Tuning a nanobody against the tRNA-binding arm of valyl-tRNA synthetase

The surface this nanobody covers spans two helical stretches and the tail of a bacterial valyl-tRNA synthetase tRNA-binding arm domain-containing protein. Leucines lie among charged side chains on the helices, and the tail ends in a tyrosine and a tryptophan. All structures and binding outcomes here are computed predictions, not measured results.

Target sequence: MPTGSPKQKVEELLGRRDAIKGEIKRAQAEYEKFSAQNLSVEVREAKADIARLQQRLQQIETALAKLKKYW

Starting nanobody: EVQLVESGGGLVRAGGSLRLSCAASLRGYDLNNVIFGWFRQDPGKEREFVAAILWDSPVTSYPDSVKGRFTISKDNARNAVYLQMNNLKPEDTAVYYCAVLARRPGSRSVSRYWGQGTQVTVSS

Co-folded model of the target and the binder:
Amino acid sequence: MPTGSPKQKVEELLGRRDAIKGEIKRAQAEYEKFSAQNLSVEVREAKADIARLQQRLQQIETALAKLKKYW
Amino acid sequence: EVQLVESGGGLVRAGGSLRLSCAASLRGYDLNNVIFGWFRQDPGKEREFVAAILWDSPVTSYPDSVKGRFTISKDNARNAVYLQMNNLKPEDTAVYYCAVLARRPGSRSVSRYWGQGTQVTVSS
């Protein structure tokens, strides 16, 4: 359900931002681990995951910067 | 405790430039989830959005009315946010307010705070 007050929308987006930032941190740690072990397939997959998560993070941050209705 | 203090307002001729500053104190707040904004208000009108910036990300936002002329920026070491205003027009005359959205650590609830404003006057 995509409905909610402007305040609730900001709070939801910040919560999703927190979660995605945590996912990125974990994926970066996995990338470093796999890279040190020369696990090339796992490195490539971790890179793809980080890129996907960074794109989602940018979308959330752009939405947050445009949420002027709550202000 | 939140304190926002704007400065840098004044009188300038059309076509000129000003740089506004907002000194922020956000004691007890989560600095990773802070969004700063600049707003402006003419007497008798609603506050108008001018710019926003995320504190720990390069993401910014502007309305079309100021895009290309105004730039929001930050200095994390000084806990300051700036608004560079170029090619100023008489229509930019207003009181400019710094604003912030922030949360306490561990809380999902967002709070909104405003500064007291700084006057910008652009003469023809």

Residues are numbered sequentially along each chain, not by an antibody scheme. At the start, the binder's CDR1 loop meets target Leu14, Arg17, Asp18, Leu64 and Trp71, while CDR2 lies around Glu61 and Ala65. CDR3 reaches from target Lys7 to Tyr70 and Trp71, and framework residues help cover the tail. Each computational round alters the working design, meaning the best one so far.

1. What does V110W do? Binder Val110, in CDR3, rests against target Val10, Glu11 and Tyr70, and its backbone hydrogen-bonds to Glu11. The modelled interaction gets much weaker, and the change is dropped. No reliable bound arrangement emerges, so the cause is uncertain, but an indole ring may be too large for a site that fits valine.

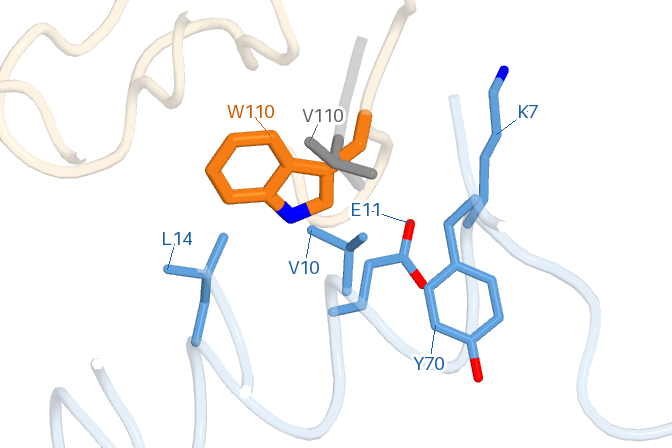
V110W near target Lys7, Val10, Glu11, Leu14 and Tyr70, with the old side chain gray, the new one orange and target residues blue. Here and below, any dashes link polar atoms that lie close in one sampled model; some don't hold up in repeat predictions, and the text doesn't count them.

2. How does L54Y+S109R fare? Binder Leu54, in CDR2, lies against target Glu61 and Ala65, while Ser109, in CDR3, hydrogen-bonds to target Lys7. The pair is strongly disfavored by the calculation, which cannot place the binder with confidence. Tyrosine might crowd the helix, or arginine might repel Lys7, but this round cannot separate their effects.

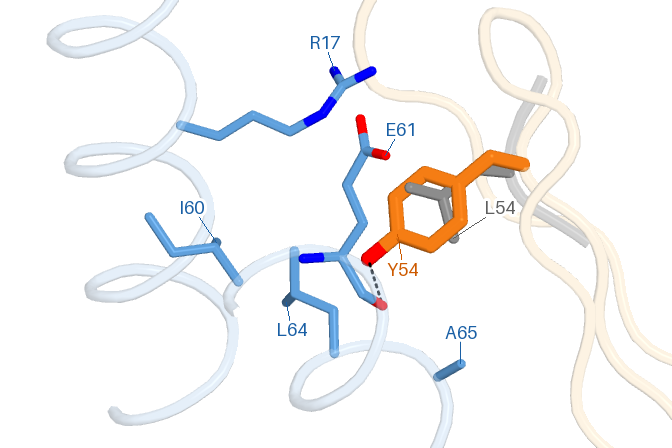
L54Y beside target Arg17, Ile60, Glu61, Leu64 and Ala65.

3. What follows from R108S? Binder Arg108, in CDR3, only grazes target Glu11. The modelled interaction is about the same, so arginine stays. Serine is just as marginal a neighbor to Glu11, and binder Val110 loses its contact with target Tyr70. The charge at position 108 probably contributes little.

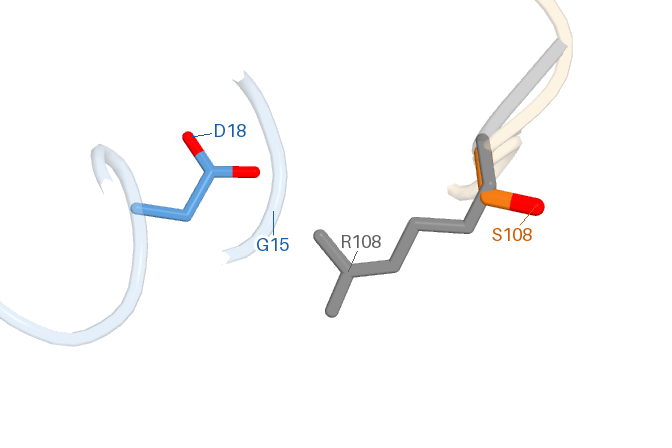
R108S with target Gly15 and Asp18.

4. What is the effect of F36Q? Binder Phe36, in CDR1, has only glancing contact with target Trp71. The calculation disfavors the change. Glutamine also scarcely reaches Trp71, while binder Ala52 comes away from target Ala65. Direct contacts explain little here; the phenylalanine may instead support the nanobody's own fold.

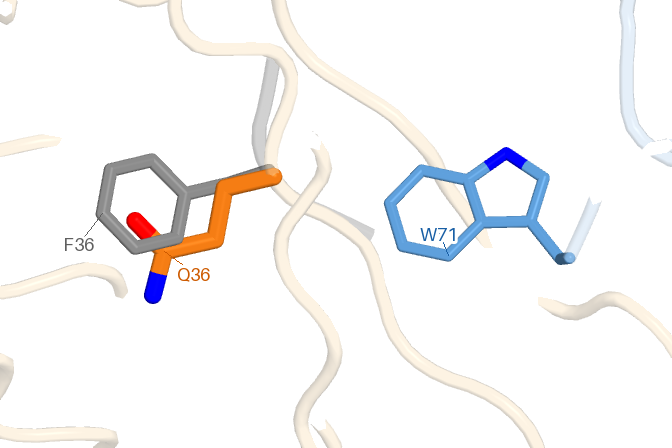
F36Q with target Trp71.

5. What happens with N33I? Binder Asn33, in CDR1, touches target Leu14 and hydrogen-bonds to Arg17 and Asp18. The calculation shows no clear preference, and asparagine is retained. Isoleucine finds no lasting contact, binder Asp56 loses its salt bridges to target Arg17 and Lys21, and binder Ala52 leaves target Ala65. Binder Arg103 nears the like-charged target Arg17. Meanwhile, binder Val34 settles against target Leu14, which may offset some of these costs.

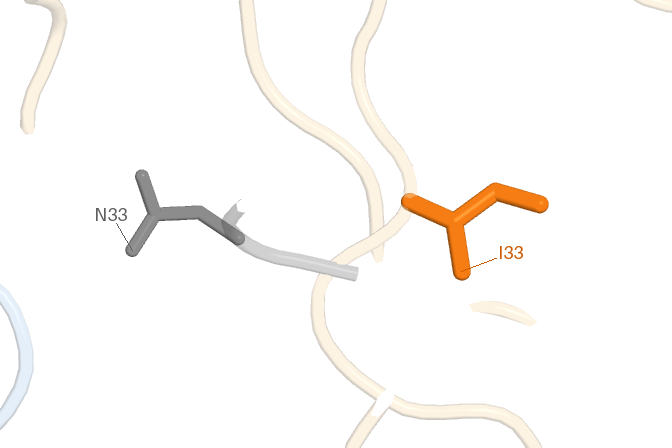
N33I, with the old binder overlaid on the new pose and no target residue near enough to draw.

6. And N33K, at the same position? This replaces the amide that bonds to target Arg17 and Asp18 with a long, positive side chain. The modelled interaction gets weaker. Lysine does lie against Asp18 and form a salt bridge, but binder Arg112 loses its packing against target Tyr70. An exposed salt bridge may not repay the lost contacts, especially with the positive Arg17 nearby.

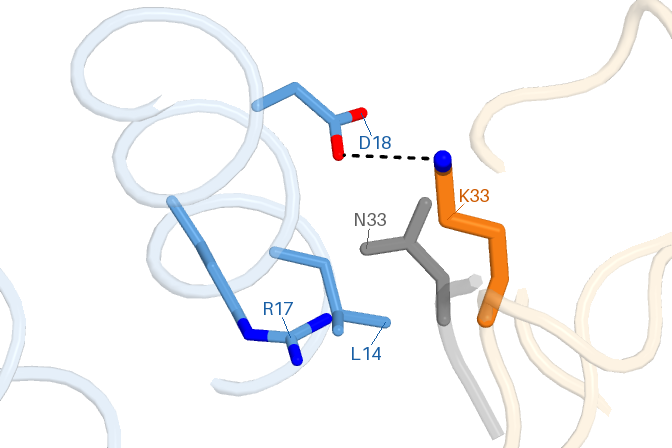
N33K beside target Leu14, Arg17 and Asp18.

7. Where does S57Y lead? Binder Ser57, in CDR2, hydrogen-bonds to target Glu61. Tyrosine is disfavored by the calculation, and the resulting complex is too uncertain to read contacts from. Both side chains carry a hydroxyl, but tyrosine holds it much farther from the backbone, plausibly too far to preserve the bond.

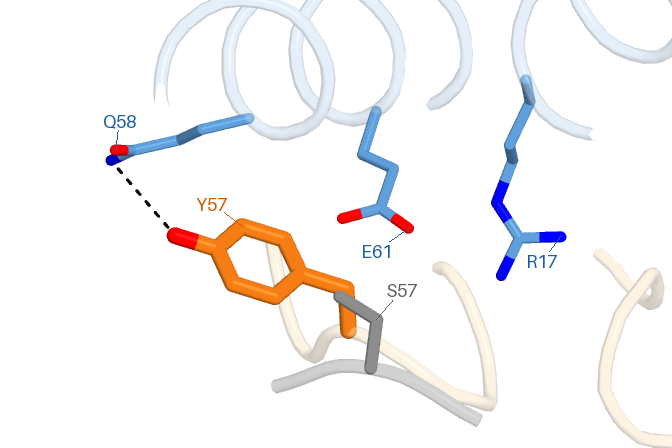
S57Y near target Arg17, Gln58 and Glu61.

8. What comes of I35F+G37F? In CDR1, binder Ile35 contacts target Leu64 and Trp71, and binder Gly37 hardly reaches Trp71. Together the changes make the modelled interaction weaker. Phe35 keeps those partners and adds target Leu14, and Phe37 meets Trp71. However, binder Ala52 and Leu54 lose target Ala65, and binder Ala99 loses Trp71. The added bulk seems to prop neighboring parts of the interface apart.

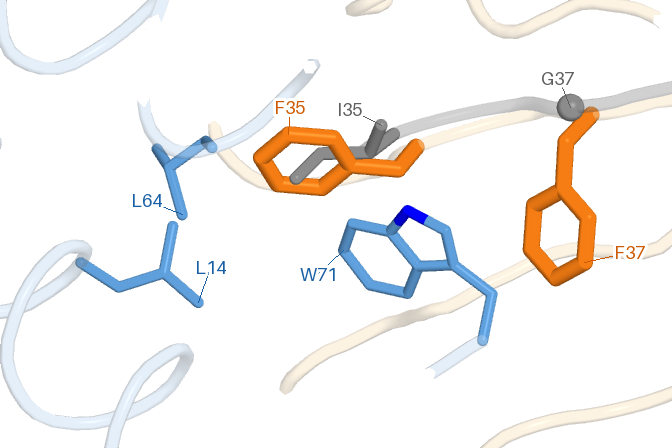
I35F+G37F with target Leu14, Leu64 and Trp71.

9. How does the calculation treat N32Y+L101K? Binder Asn32, in CDR1, hydrogen-bonds through its backbone to target Arg17, and Leu101, in CDR3, sits against target Tyr70 and Trp71. The pair is heavily disfavored and yields no trustworthy pose. Burying lysine's charge against the aromatic tail is a plausible cause, though the new tyrosine could also contribute.

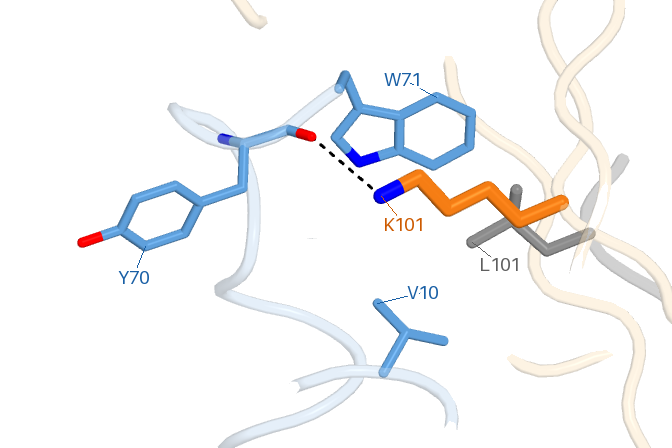
L101K near target Val10, Tyr70 and Trp71.

10. What about L54E+R103F? Binder Leu54 touches target Glu61 and Ala65, while Arg103, in CDR3, lies along target Leu14 and forms a salt bridge with Asp18. The modelled interaction becomes far weaker, with the binder's placement unresolved. Glutamate would put a negative charge beside Glu61, and phenylalanine cannot keep the salt bridge. Either or both could be responsible.

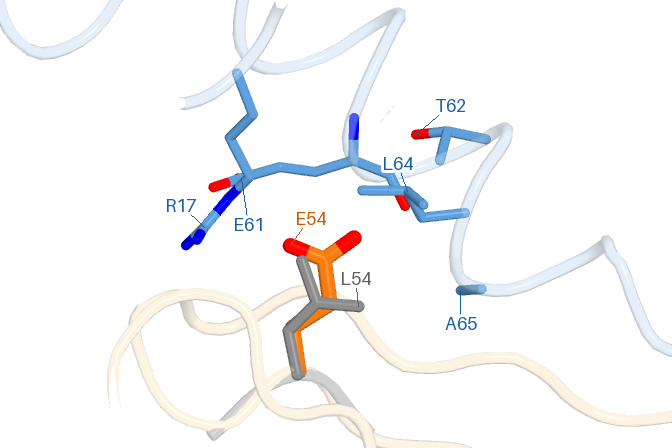
L54E, overlaid on the earlier design's pose, with target Arg17, Glu61, Thr62, Leu64 and Ala65.

11. What does N33R+S109D bring? Binder Asn33 hydrogen-bonds to target Arg17 and Asp18, and binder Ser109 to target Lys7. The calculation disfavors this combination and offers no dependable structure. Although the new charges could in principle pair with Asp18 and Lys7, arginine may be poorly suited to a spot near Arg17, as lysine seems to be. Neither change is isolated here.

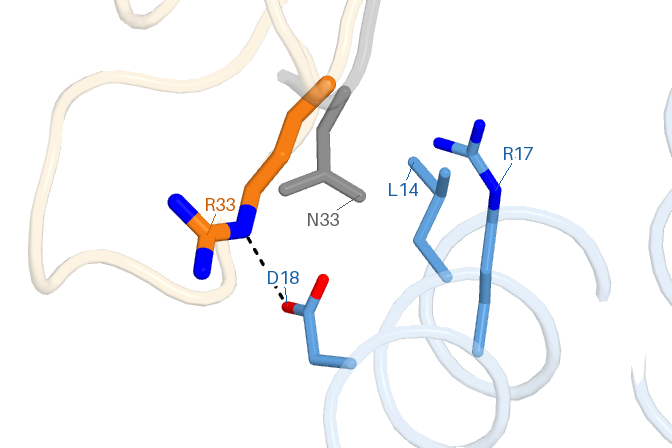
N33R with target Leu14, Arg17 and Asp18.

12. How does N32K compare? Binder Asn32 reaches target Arg17 through a backbone hydrogen bond. The modelled interaction is essentially unchanged, and the starting sequence remains the working design. Lysine keeps that bond, probably because it depends little on the side chain. Nearby, binder Asp56 trades its salt bridge with Arg17 for a backbone hydrogen bond.

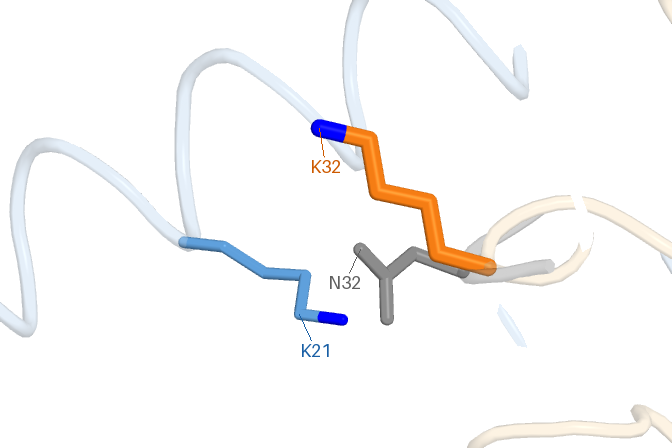
N32K with target Lys21.

13. What results from L101I? Binder Leu101 rests on the rings of target Tyr70 and Trp71. The modelled interaction gets stronger, and L101I enters the working design. Isoleucine touches the same residues, so the contacts alone do not explain the gain. It is equally large and similarly hydrophobic, but branches closer to the backbone and may fit the rings more snugly.

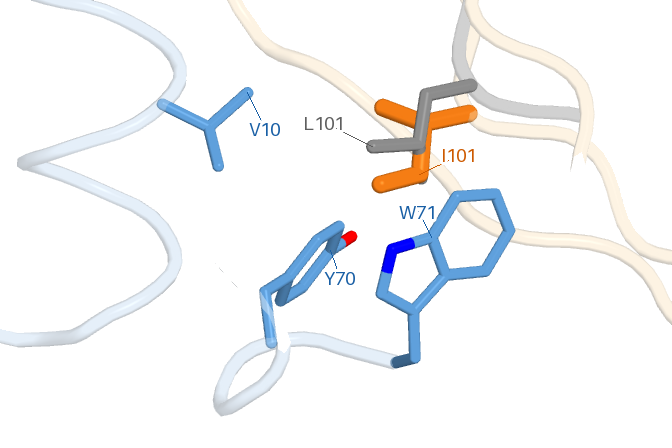
L101I beside target Val10, Tyr70 and Trp71.

14. How does N33I+D56I play out? In the working design, binder Asn33 touches target Leu14 and hydrogen-bonds to Asp18, while Asp56, in CDR2, forms salt bridges with target Arg17 and Lys21. The calculation strongly disfavors the pair. Ile33 has no stable partner, Ile56 leans on Arg17, and binder Ser61 gains a hydrogen bond to the backbone of target Ala65. Because N33I alone is about neutral in the starting design, suspicion falls on D56I or the combination, which may surrender polar contacts for too little packing.

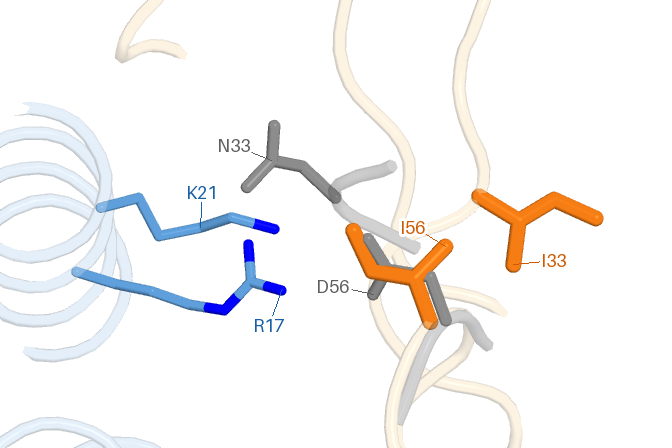
N33I+D56I with target Arg17 and Lys21, the old binder overlaid on the new pose.

15. What does D56W do at that site? It too removes the binder aspartate that pairs with target Arg17 and Lys21. The change is favored by the calculation and joins L101I in the working design. Tryptophan spreads across target Leu14, Arg17 and Leu64 and hydrogen-bonds to Glu61. A broad ring bridging both helices, with a nitrogen that can donate a hydrogen bond, apparently outweighs the lost salt bridges. There are other possible costs: binder Asn33 lets go of target Leu14 and Asp18, and binder Arg103 approaches the positive Arg17.

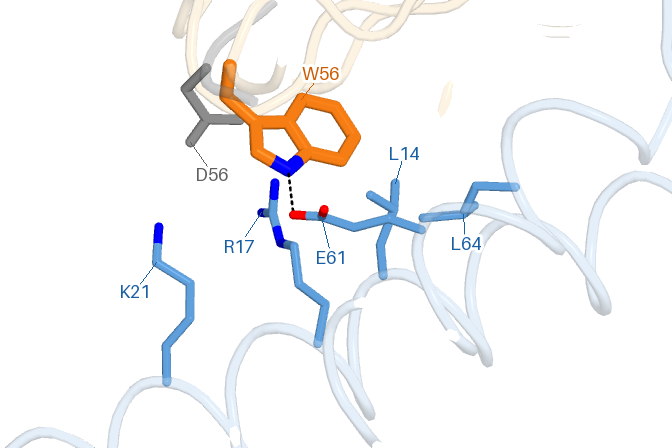
D56W among target Leu14, Arg17, Lys21, Glu61 and Leu64.

16. Where does N33S+V34A take the design? Binder Asn33 now hydrogen-bonds to target Arg17, and its CDR1 neighbor Val34 has no persistent target contact. The modelled interaction gets stronger, so both changes are carried forward. Ser33 only brushes target Leu14 and Arg17, and Ala34 still lacks a steady partner, but binder Trp56 gains packing against target Glu61. Smaller side chains may let the tryptophan settle, though neither change can be credited alone.

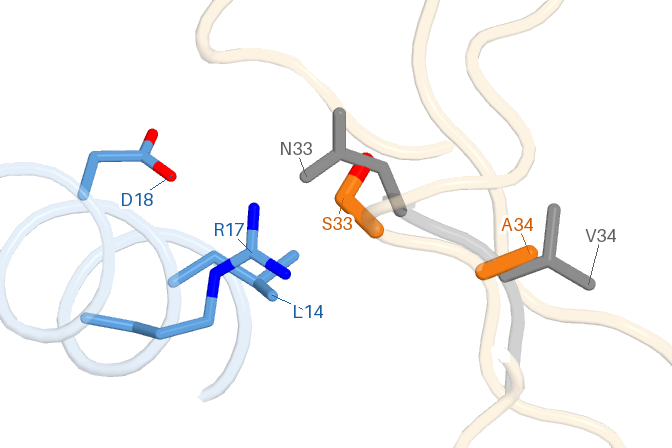
N33S+V34A near target Leu14, Arg17 and Asp18.

17. What is the outcome of V59T+S109R? Binder Val59, in CDR2, lies against target Glu61, and binder Ser109 hydrogen-bonds to target Lys7. The modelled interaction holds roughly level, and neither change is kept. Threonine preserves the packing and adds hydrogen bonds to target Gln58 and Glu61, whereas arginine gives up Lys7 and merely skims target Glu11. A gain and a loss may cancel, or both may be small. Tolerance of S109R here hints that L54Y is the larger problem in round 2, although the surrounding sequence differs.

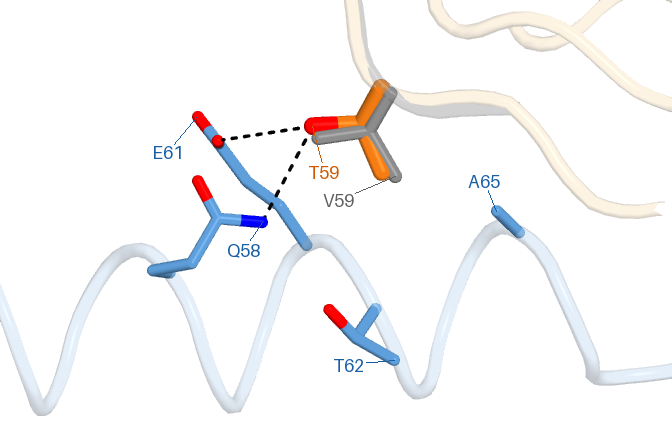
V59T beside target Gln58, Glu61, Thr62 and Ala65.

The best design overall carries N33S+V34A+D56W+L101I. Its modelled interaction is much stronger than that of the starting nanobody, and its interface is predicted with confidence.

Final sequence: EVQLVESGGGLVRAGGSLRLSCAASLRGYDLNSAIFGWFRQDPGKEREFVAAILWWSPVTSYPDSVKGRFTISKDNARNAVYLQMNNLKPEDTAVYYCAVIARRPGSRSVSRYWGQGTQVTVSS

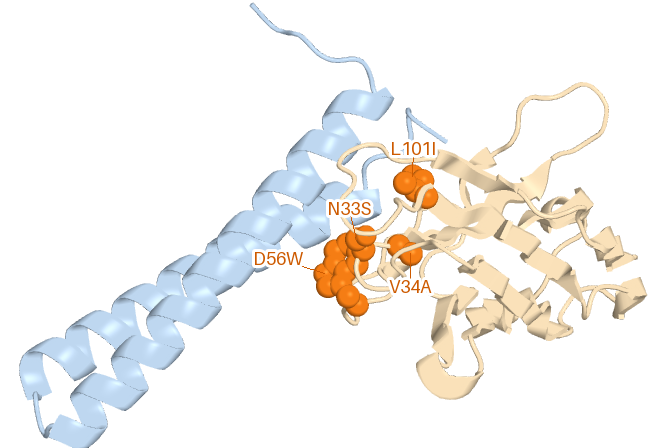
The whole final complex, with the target pale blue, the binder pale orange and the side chains that differ from the start as orange spheres.

What, then, does this target want from a binder? The predictions favor close-fitting, largely hydrophobic cover for its tail. Binder Ile101 and Arg112 meet target Tyr70 and Trp71, while binder Phe39, Ala99 and Trp114 also surround Trp71, and the compact binder Val110 links Tyr70 to the first helix. Between the helices, the predictions favor tryptophan at binder position 56, where it covers target Leu14, Arg17 and Leu64 and hydrogen-bonds to Glu61. With that ring present, small residues at binder positions 33 and 34 are favored as a pair. Around this core, the best design keeps aliphatic Ile35 and Leu54, a short hydroxyl at Ser57 for target Glu61, and a positive Arg103 for target Asp18.

The predictions argue against large aromatics at binder positions 57 and 110, or at 35 and 37 together, and against lysine at 33 or glutamine in place of Phe36. Tyrosine or glutamate at 54, isoleucine at 56 and lysine at 101 also look unpromising, though each is tested only alongside another change. An added salt bridge or hydrogen bond is no guarantee of stronger predicted binding, so each new contact is best weighed against what the rest of the interface gives up.